# A nanobody against small, acid-soluble spore protein I

An asparagine on one of the target's helices sits where the binder's CDR2 and CDR3 loops meet, beside a patch of leucine and valine side chains. The target is small, acid-soluble spore protein I from Bacillales, and the binder is a nanobody. Nothing here is measured: every structure and every effect on binding is a computed prediction.

Target: MNFDIRGAVIHNIHTMNPQQLQELVVDSIQQGEEKLLPGLGVLFEVIWKNSSDAERNQLIETLHEALPK

Starting nanobody: QVKLEESGGGSVQTGGSLRLTCAASGRTSIIKAMGWFRQAPGKEREFVSGIVWANGNTGYADSVKGRFTISRDNAKNTVDLQMNSLKPEDTAIYYCAAARHPFLLSLEDDYDYWGQGTQVTVSS

A model of the two together, with the target as the first chain:
Amino acid sequence: MNFDIRGAVIHNIHTMNPQQLQELVVDSIQQGEEKLLPGLGVLFEVIWKNSSDAERNQLIETLHEALPK
Amino acid sequence: QVKLEESGGGSVQTGGSLRLTCAASGRTSIIKAMGWFRQAPGKEREFVSGIVWANGNTGYADSVKGRFTISRDNAKNTVDLQMNSLKPEDTAIYYCAAARHPFLLSLEDDYDYWGQGTQVTVSS
């Protein structure tokens, strides 16, 4: 078994329902600790790999519009 | 803001069982995972077991898989560690820990709150 961050995070959360996943994301962002960034990165990667081209475009538009300047 | 208190430690012979309990108090709503670590004399503290609070998903160190079981009680804000088939190598101070996120269970630095520890001694 791999002890990489990707595998560990997915293992811990894979049975969460959408409400639990939303709470996880909101709480992780509100805590604001840098050590949570790799976990949030894993979540984004899973979303990206499993999204359609249209969904990906929308994600990128949101990101582009939200970045400073 | 969170206080953790371990109980259930003690002495037992090889092959015996013990059940540890950790009770959380204070602002327990921020707890997203709980775990057990242990430290034998002269060794670094090591992960034993952890549990994700929301969904009950668990993790175990290889050295305890099949012998130890972690469980939680959401209503009481407690986590238990059932330790069966104990060996002298399991002798250590066992610490309860709590984290404000469930991403990783096995990394000591991810746990924000710690108990004072309870001694487990397994004699031959």
């Amino acid at each position: 078994m791999n002890f990489d961050i990707r595998g560990a995070v997915i293992h811990n959360i894979h049975t969460m329902n959408p409400q639990q996943l939303q709470e996880l994301v909101v709480d992780s962002i509100q805590q604001g600790e840098e050590k949570l960034l790799p976990g949030l990165g894993v979540l984004f990667e899973v979303i990206w790999k499993n999204s359609s081209d249209a969904e990906r475009n929308q994600l990128i538009e949101t990101l582009h519009e939200a970045l400073p300047k | 803001q969170v206080k953790l208190e371990e109980s259930g430690g003690g002495s037992v012979q090889t092959g015996g069982s013990l059940r540890l309990t950790c009770a959380a108090s204070g602002r327990t709503s921020i707890i997203k995972a709980m775990g057990w670590f242990r430290q034998a004399p002269g060794k670094e503290r090591e992960f034993v077991s952890g549990i994700v609070w929301a969904n009950g998903n668990t993790g175990y160190a290889d050295s305890v898989k099949g012998r130890f079981t972690i469980s939680r009680d959401n209503a009481k804000n407690t986590v238990d560690l059932q330790m069966n088939s104990l060996k002298p190598e399991d002798t250590a101070i066992y610490y309860c820990a709590a984290a404000r996120h469930p991403f990783l269970l096995s990394l000591e630095d991810d746990y924000d709150y710690w108990g004072q520890g309870t001694q487990v001694t397994v004699s031959s």

Residues are numbered sequentially along each chain, without an antibody numbering scheme, which makes that asparagine target N12. Every mutation is in the binder. Each design is built from and compared with the incumbent, the best design so far.

## CDR2 and the base of CDR3

Q: The backbone of binder A54 hydrogen-bonds to target Q20, while binder D112 forms a salt bridge with target K35 near the like-charged E33. Is A54V/D112P predicted to raise, lower or preserve binding?

A: Raise it, and this design becomes the incumbent. V54 rests against target M16 and Q20, and P112 makes no lasting contact. Binder K32 and R100 lose their salt bridges to target D27 and E33, and binder N55 leaves target M16. Added nonpolar contact or relief of charge repulsion may outweigh these losses, but neither mutation is tested alone.

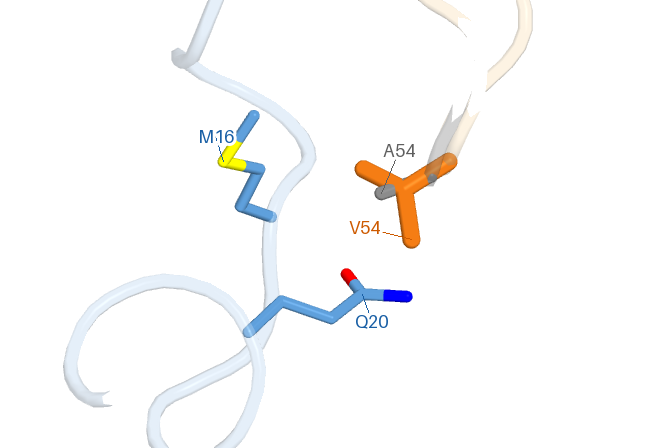
A54V beside target M16 and Q20, with the old side chain gray, the new one orange and target residues blue. Only one of the repeated predictions is pictured each time, with dashes for its possible hydrogen bonds; only those that persist from model to model count as bonds in the text.

Q: Binder V52 lies against target N12, and the backbone of binder T58 hydrogen-bonds to target H11. Is V52D/T58N a predicted improvement?

A: No, it is a large step backward, with no reliable bound arrangement. Partly burying a charge at position 52 could be costly, though T58N may contribute.

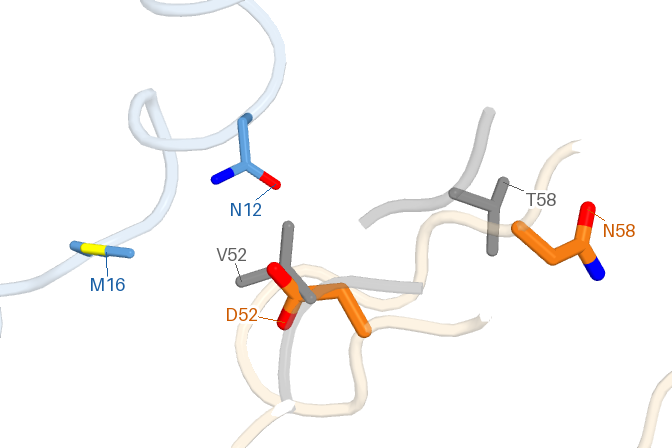
V52D/T58N with target N12 and M16.

## CDR3 and the hydrophobic patch

Q: Binder F103 nestles among target V9, L24, S28, L36, G39, L40 and L43, and its backbone bonds to target N12. The backbone of binder D109 bonds to target K35. Does F103V/D109G give better predicted affinity?

A: No, far poorer, and the complex becomes uncertain. Valine probably fills too little of the pocket, while glycine may loosen the loop. The two effects cannot be separated.

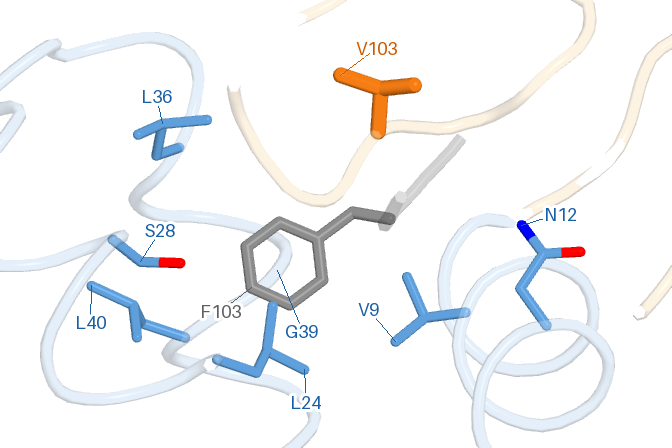
F103V laid onto the earlier pose, among target V9, L24, L36 and L40.

Q: Binder H101 leans on target L36. Does H101L cost anything in modelled binding?

A: Yes, a great deal, and no convincing placement remains. Leucine might seem a natural partner for target L36, but the result suggests that this position needs more than a nonpolar side chain.

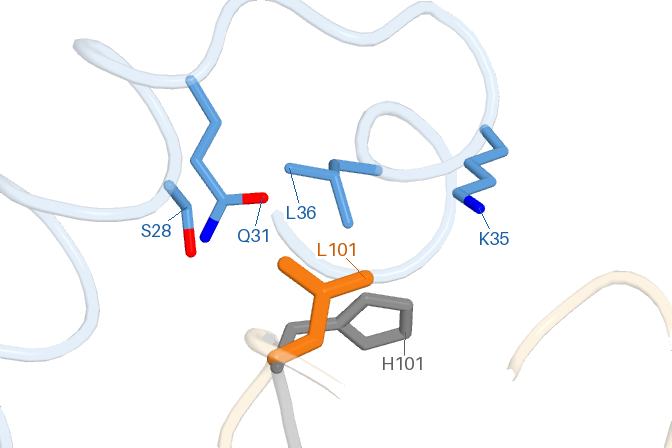
H101L laid onto the earlier pose, near target S28, Q31, K35 and L36.

Q: Binder V54 touches target M16 and Q20. Binder P102 touches target L24 and bonds through its backbone to target N12. Is V54F/P102K expected to bind more strongly or more weakly?

A: Far more weakly, with no dependable pose. Lysine gives up proline's rigidity and brings charge to a nonpolar surface, and phenylalanine may crowd its site. Either could be responsible.

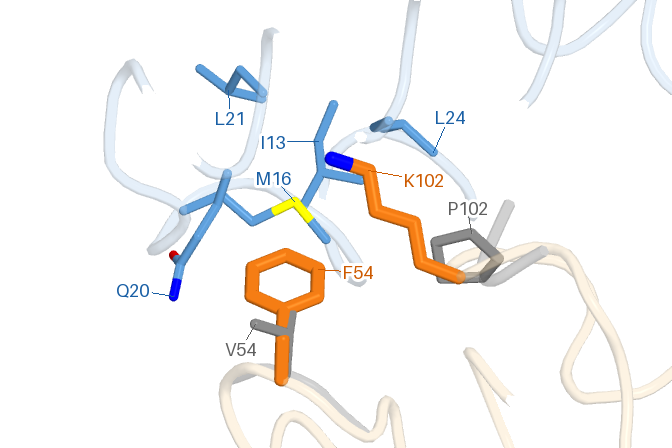
V54F/P102K laid onto the earlier pose, near target M16, Q20 and L24.

Q: Binder H101 still rests on target L36. Is H101N a predicted upgrade?

A: Yes, and it joins the incumbent. N101 keeps the contact with target L36 and adds a hydrogen bond to target S28. Leucine is similar in size but cannot make that bond, so the polar amide is the likely advantage.

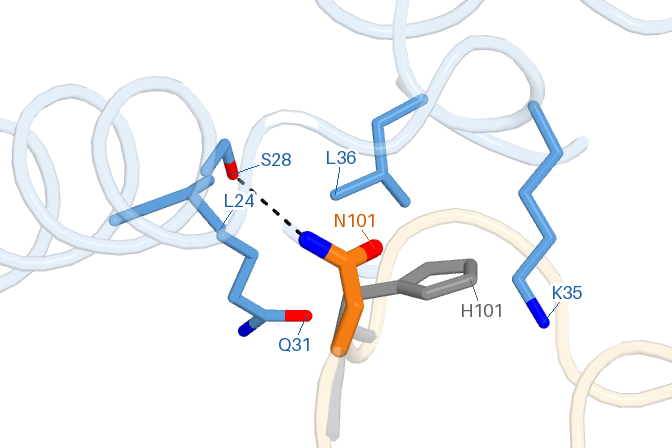
H101N near target S28, Q31 and L36.

## Around target N12

Q: Binder N57 hydrogen-bonds to target H14 and T15 and to the backbone of target H11 and N12. Both it and binder L105 press against N12. Is N57S/L105S predicted to raise, lower or preserve binding?

A: Lower it sharply, leaving the binder's position in doubt. Two small serines may leave target N12 poorly covered, but this pair does not show which change matters.

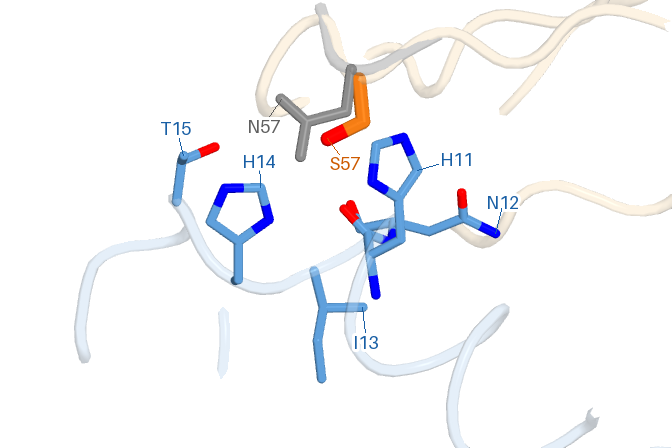
N57S laid onto the earlier pose, beside target H11 through T15.

Q: Binder N57 has those same bonds, and binder P102 contacts target N12 and L24. Is N57L/P102Y a predicted improvement?

A: No, it is a big step backward, and no trustworthy complex emerges. Tyrosine may be too bulky or leave the loop less rigid, and leucine may fit poorly along the target's polar backbone.

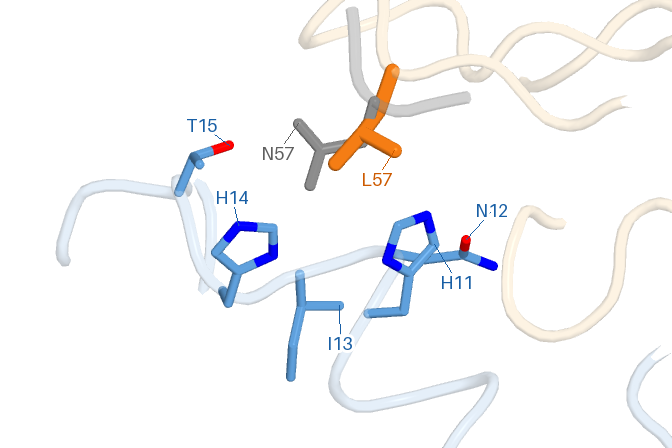
N57L beside target H11 through T15.

Q: Binder L104 lies against target F3 and V9. Does L104D give better computed affinity?

A: No, poorer. D104 touches target A8 instead. Binder F103 gains a backbone hydrogen bond with target V9, while binder N57 loses its bond to target T15. A carboxylate is probably a poor substitute for leucine on this oily surface.

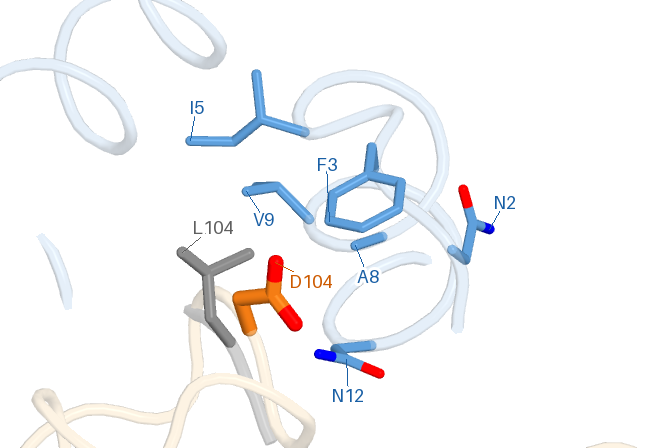
L104D near target F3, A8 and V9.

Q: Binder V52 sits on target N12, and binder V54 on target M16 and Q20. Does V52Y/V54R cost any predicted binding?

A: Yes, heavily, and the pose is no longer credible. Both replacements are much larger than valine, so crowding at either position is plausible.

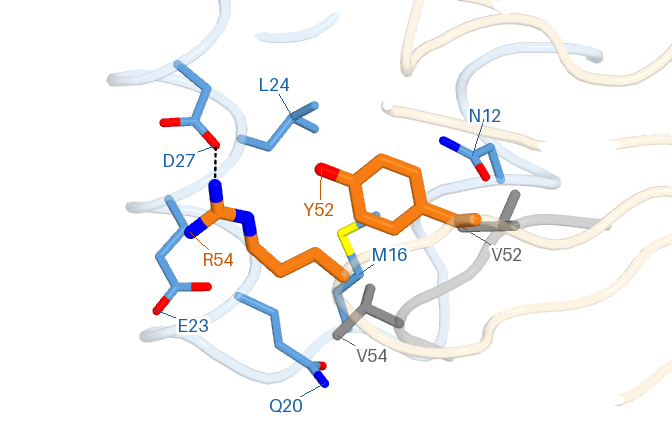
V52Y/V54R near target N12, M16, Q20 and E23.

## Target K35 and the polar contacts

Q: Binder D110 only grazes target K35. Is D110M modelled as a stronger or weaker binder?

A: Stronger, and the mutation is carried forward. M110 settles against target K35. Lysine has a long hydrocarbon stem beneath its charge, and methionine probably uses that surface better than the short aspartate does.

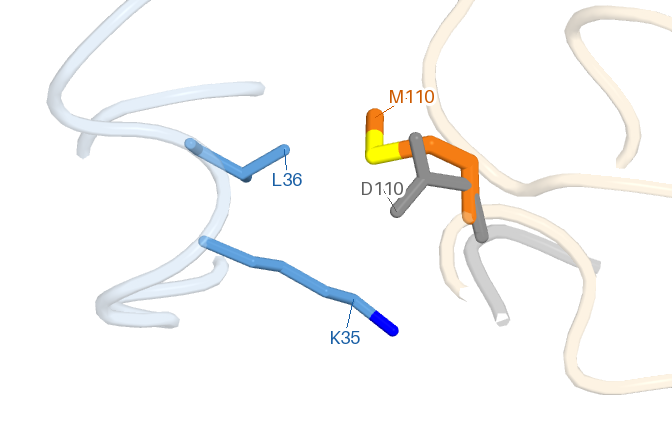
D110M beside target K35 and L36.

Q: Binder N55 hydrogen-bonds to target T15 and the backbone of target N12, and again touches target M16. Is N55W a predicted upgrade?

A: No, it is a severe downgrade, without a well-defined binding mode. Tryptophan is unlikely to reproduce the amide's bonds or to fit in its space.

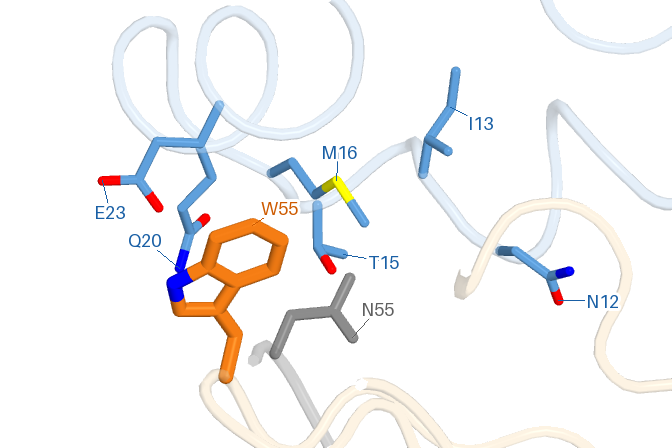
N55W near target N12, T15 and M16.

Q: Binder N101 bonds to target S28 and touches target L36. Is N101D predicted to raise, lower or preserve binding?

A: Lower it. D101 keeps both contacts, so they do not explain the loss. One possibility is the cost of stripping water from a charged group next to target L36.

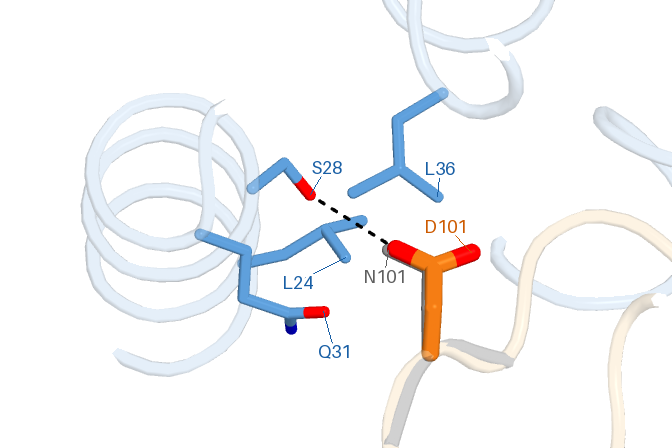
N101D near target S28, Q31 and L36.

Q: Binder N101 contacts target S28 and L36, while binder F103 fills the pocket that includes target L40. Is N101T/F103Y a predicted improvement?

A: No, it is a step backward. T101 keeps target L36 but loses the bond to S28. Y103 now bonds to that serine but loses target L40. Binder P102 gains contact with target M16, and binder N57 loses its bond to target T15. The new hydroxyl may unsettle the ring, though threonine could equally account for the decline.

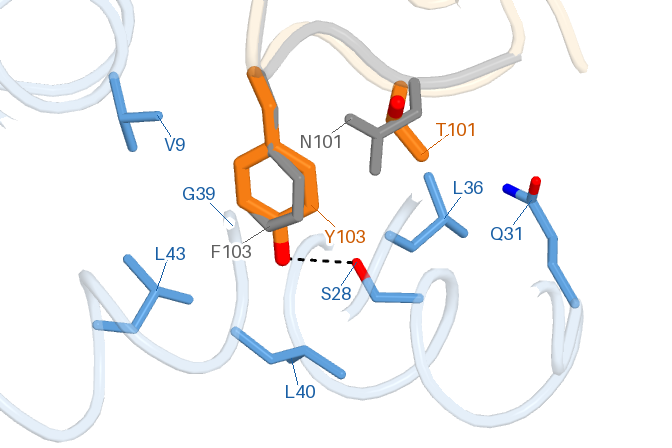
N101T/F103Y near target S28, L36 and L40.

## Target N12 and the neighboring nonpolar surface

Q: Binder L105 presses against target N12. Does L105M give better predicted affinity?

A: No, far poorer, conservative as the swap looks. M105 hardly reaches target N12. Leucine's branched shape seems to matter, perhaps also by supporting the loop. This suggests that L105S could have been enough to undermine the earlier serine pair.

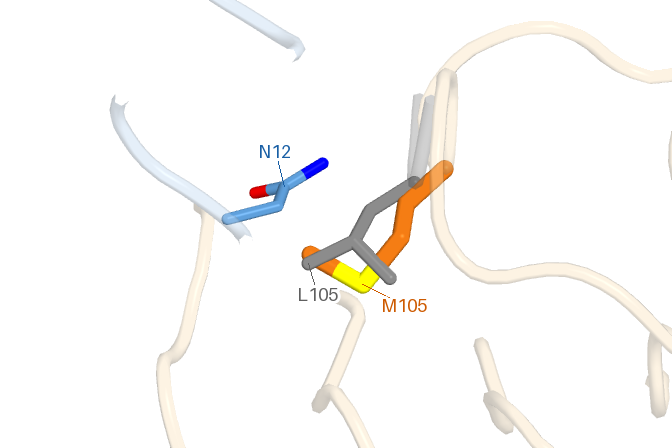
L105M beside target N12.

Q: Binder N57 bonds to target T15 and the backbone of target H11 and N12, while binder L107 has no consistent target contact. Does N57A/L107V cost any modelled binding?

A: No, it gains binding and becomes the incumbent. A57 gives up the hydrogen bonds and lies against target N12, while V107 meets target F3. The new packing may compensate, though neither mutation can be credited alone. The bonds of N57 appear dispensable here, so their loss need not explain the earlier setbacks.

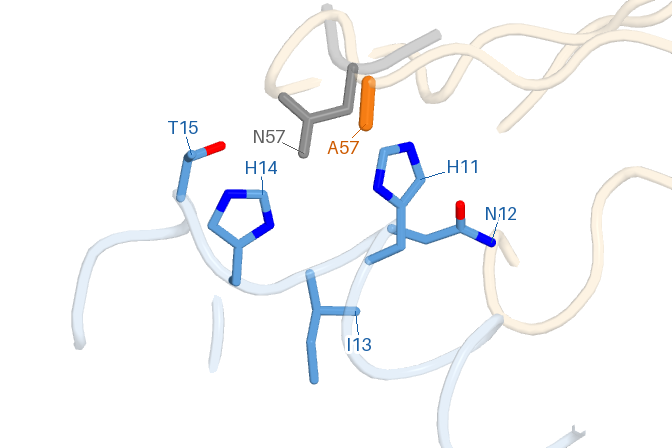
N57A beside target H11 through T15.

Q: Binder V52 touches target N12, and binder F103 occupies the pocket formed around target V9, L24, L36, L40 and L43. Is V52Y/F103M expected to be a stronger or weaker binder?

A: Much weaker, with no secure placement on the target. Flexible methionine may fill the pocket less well than a flat ring. However, V52Y also appears in an earlier design that fares badly, and it could be the cause.

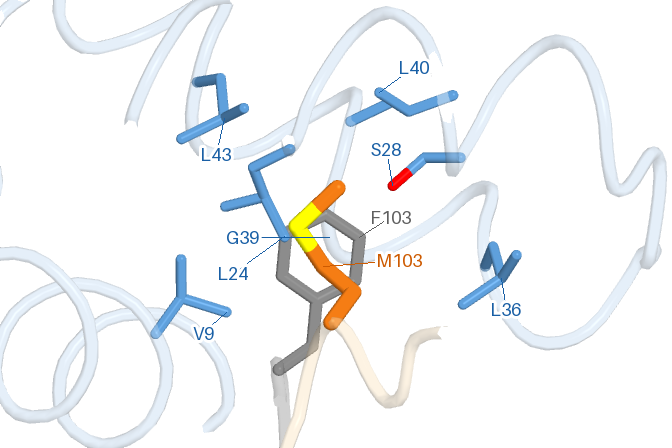
F103M among target V9, L24, L36, L40 and L43.

## What this target wants

The best design overall carries A54V/N57A/H101N/L107V/D110M/D112P. It is predicted to bind far better than the starting nanobody, and its interface is modelled with confidence.

Final nanobody: QVKLEESGGGSVQTGGSLRLTCAASGRTSIIKAMGWFRQAPGKEREFVSGIVWVNGATGYADSVKGRFTISRDNAKNTVDLQMNSLKPEDTAIYYCAAARNPFLLSVEDMYPYWGQGTQVTVSS

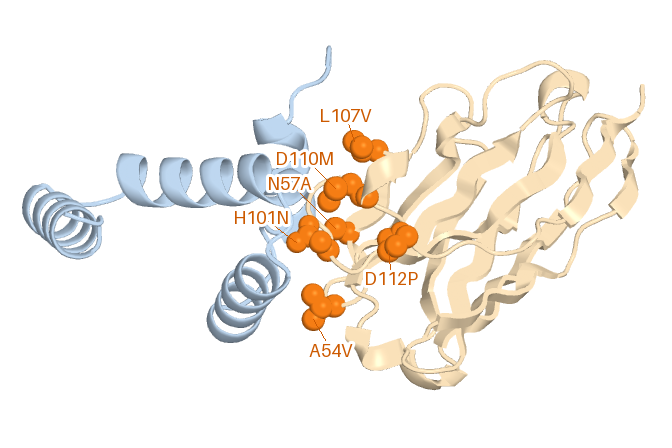
The final complex, with the target pale blue, the binder pale orange and the changed side chains as orange spheres.

The predictions favor a hydrophobic center, with binder F103 in the target's leucine-rich pocket and binder P102 against target L24. Every design that replaces either fares worse, though always with a second mutation present. Single mutations give firmer support for a neutral amide at binder position 101, bonding to target S28, and for leucine at 104 and 105, against target F3 and N12 respectively.

In CDR2, they favor compact side chains: binder V52 and A57 on target N12, V54 on target M16 and Q20, and N55 bonding to target N12 and T15. The backbones of binder T58, R100 and D109 add bonds to target H11, Q31 and K35. At the rim, nonpolar contact suits the model, with binder M110 on target K35 and V107 on target F3, and the starting salt bridges appear expendable.

The predictions argue against bulky residues in CDR2, negative charge at binder positions 101 and 104, and hydrophobic swaps that ignore polarity or shape, such as leucine at 101 or methionine at 105.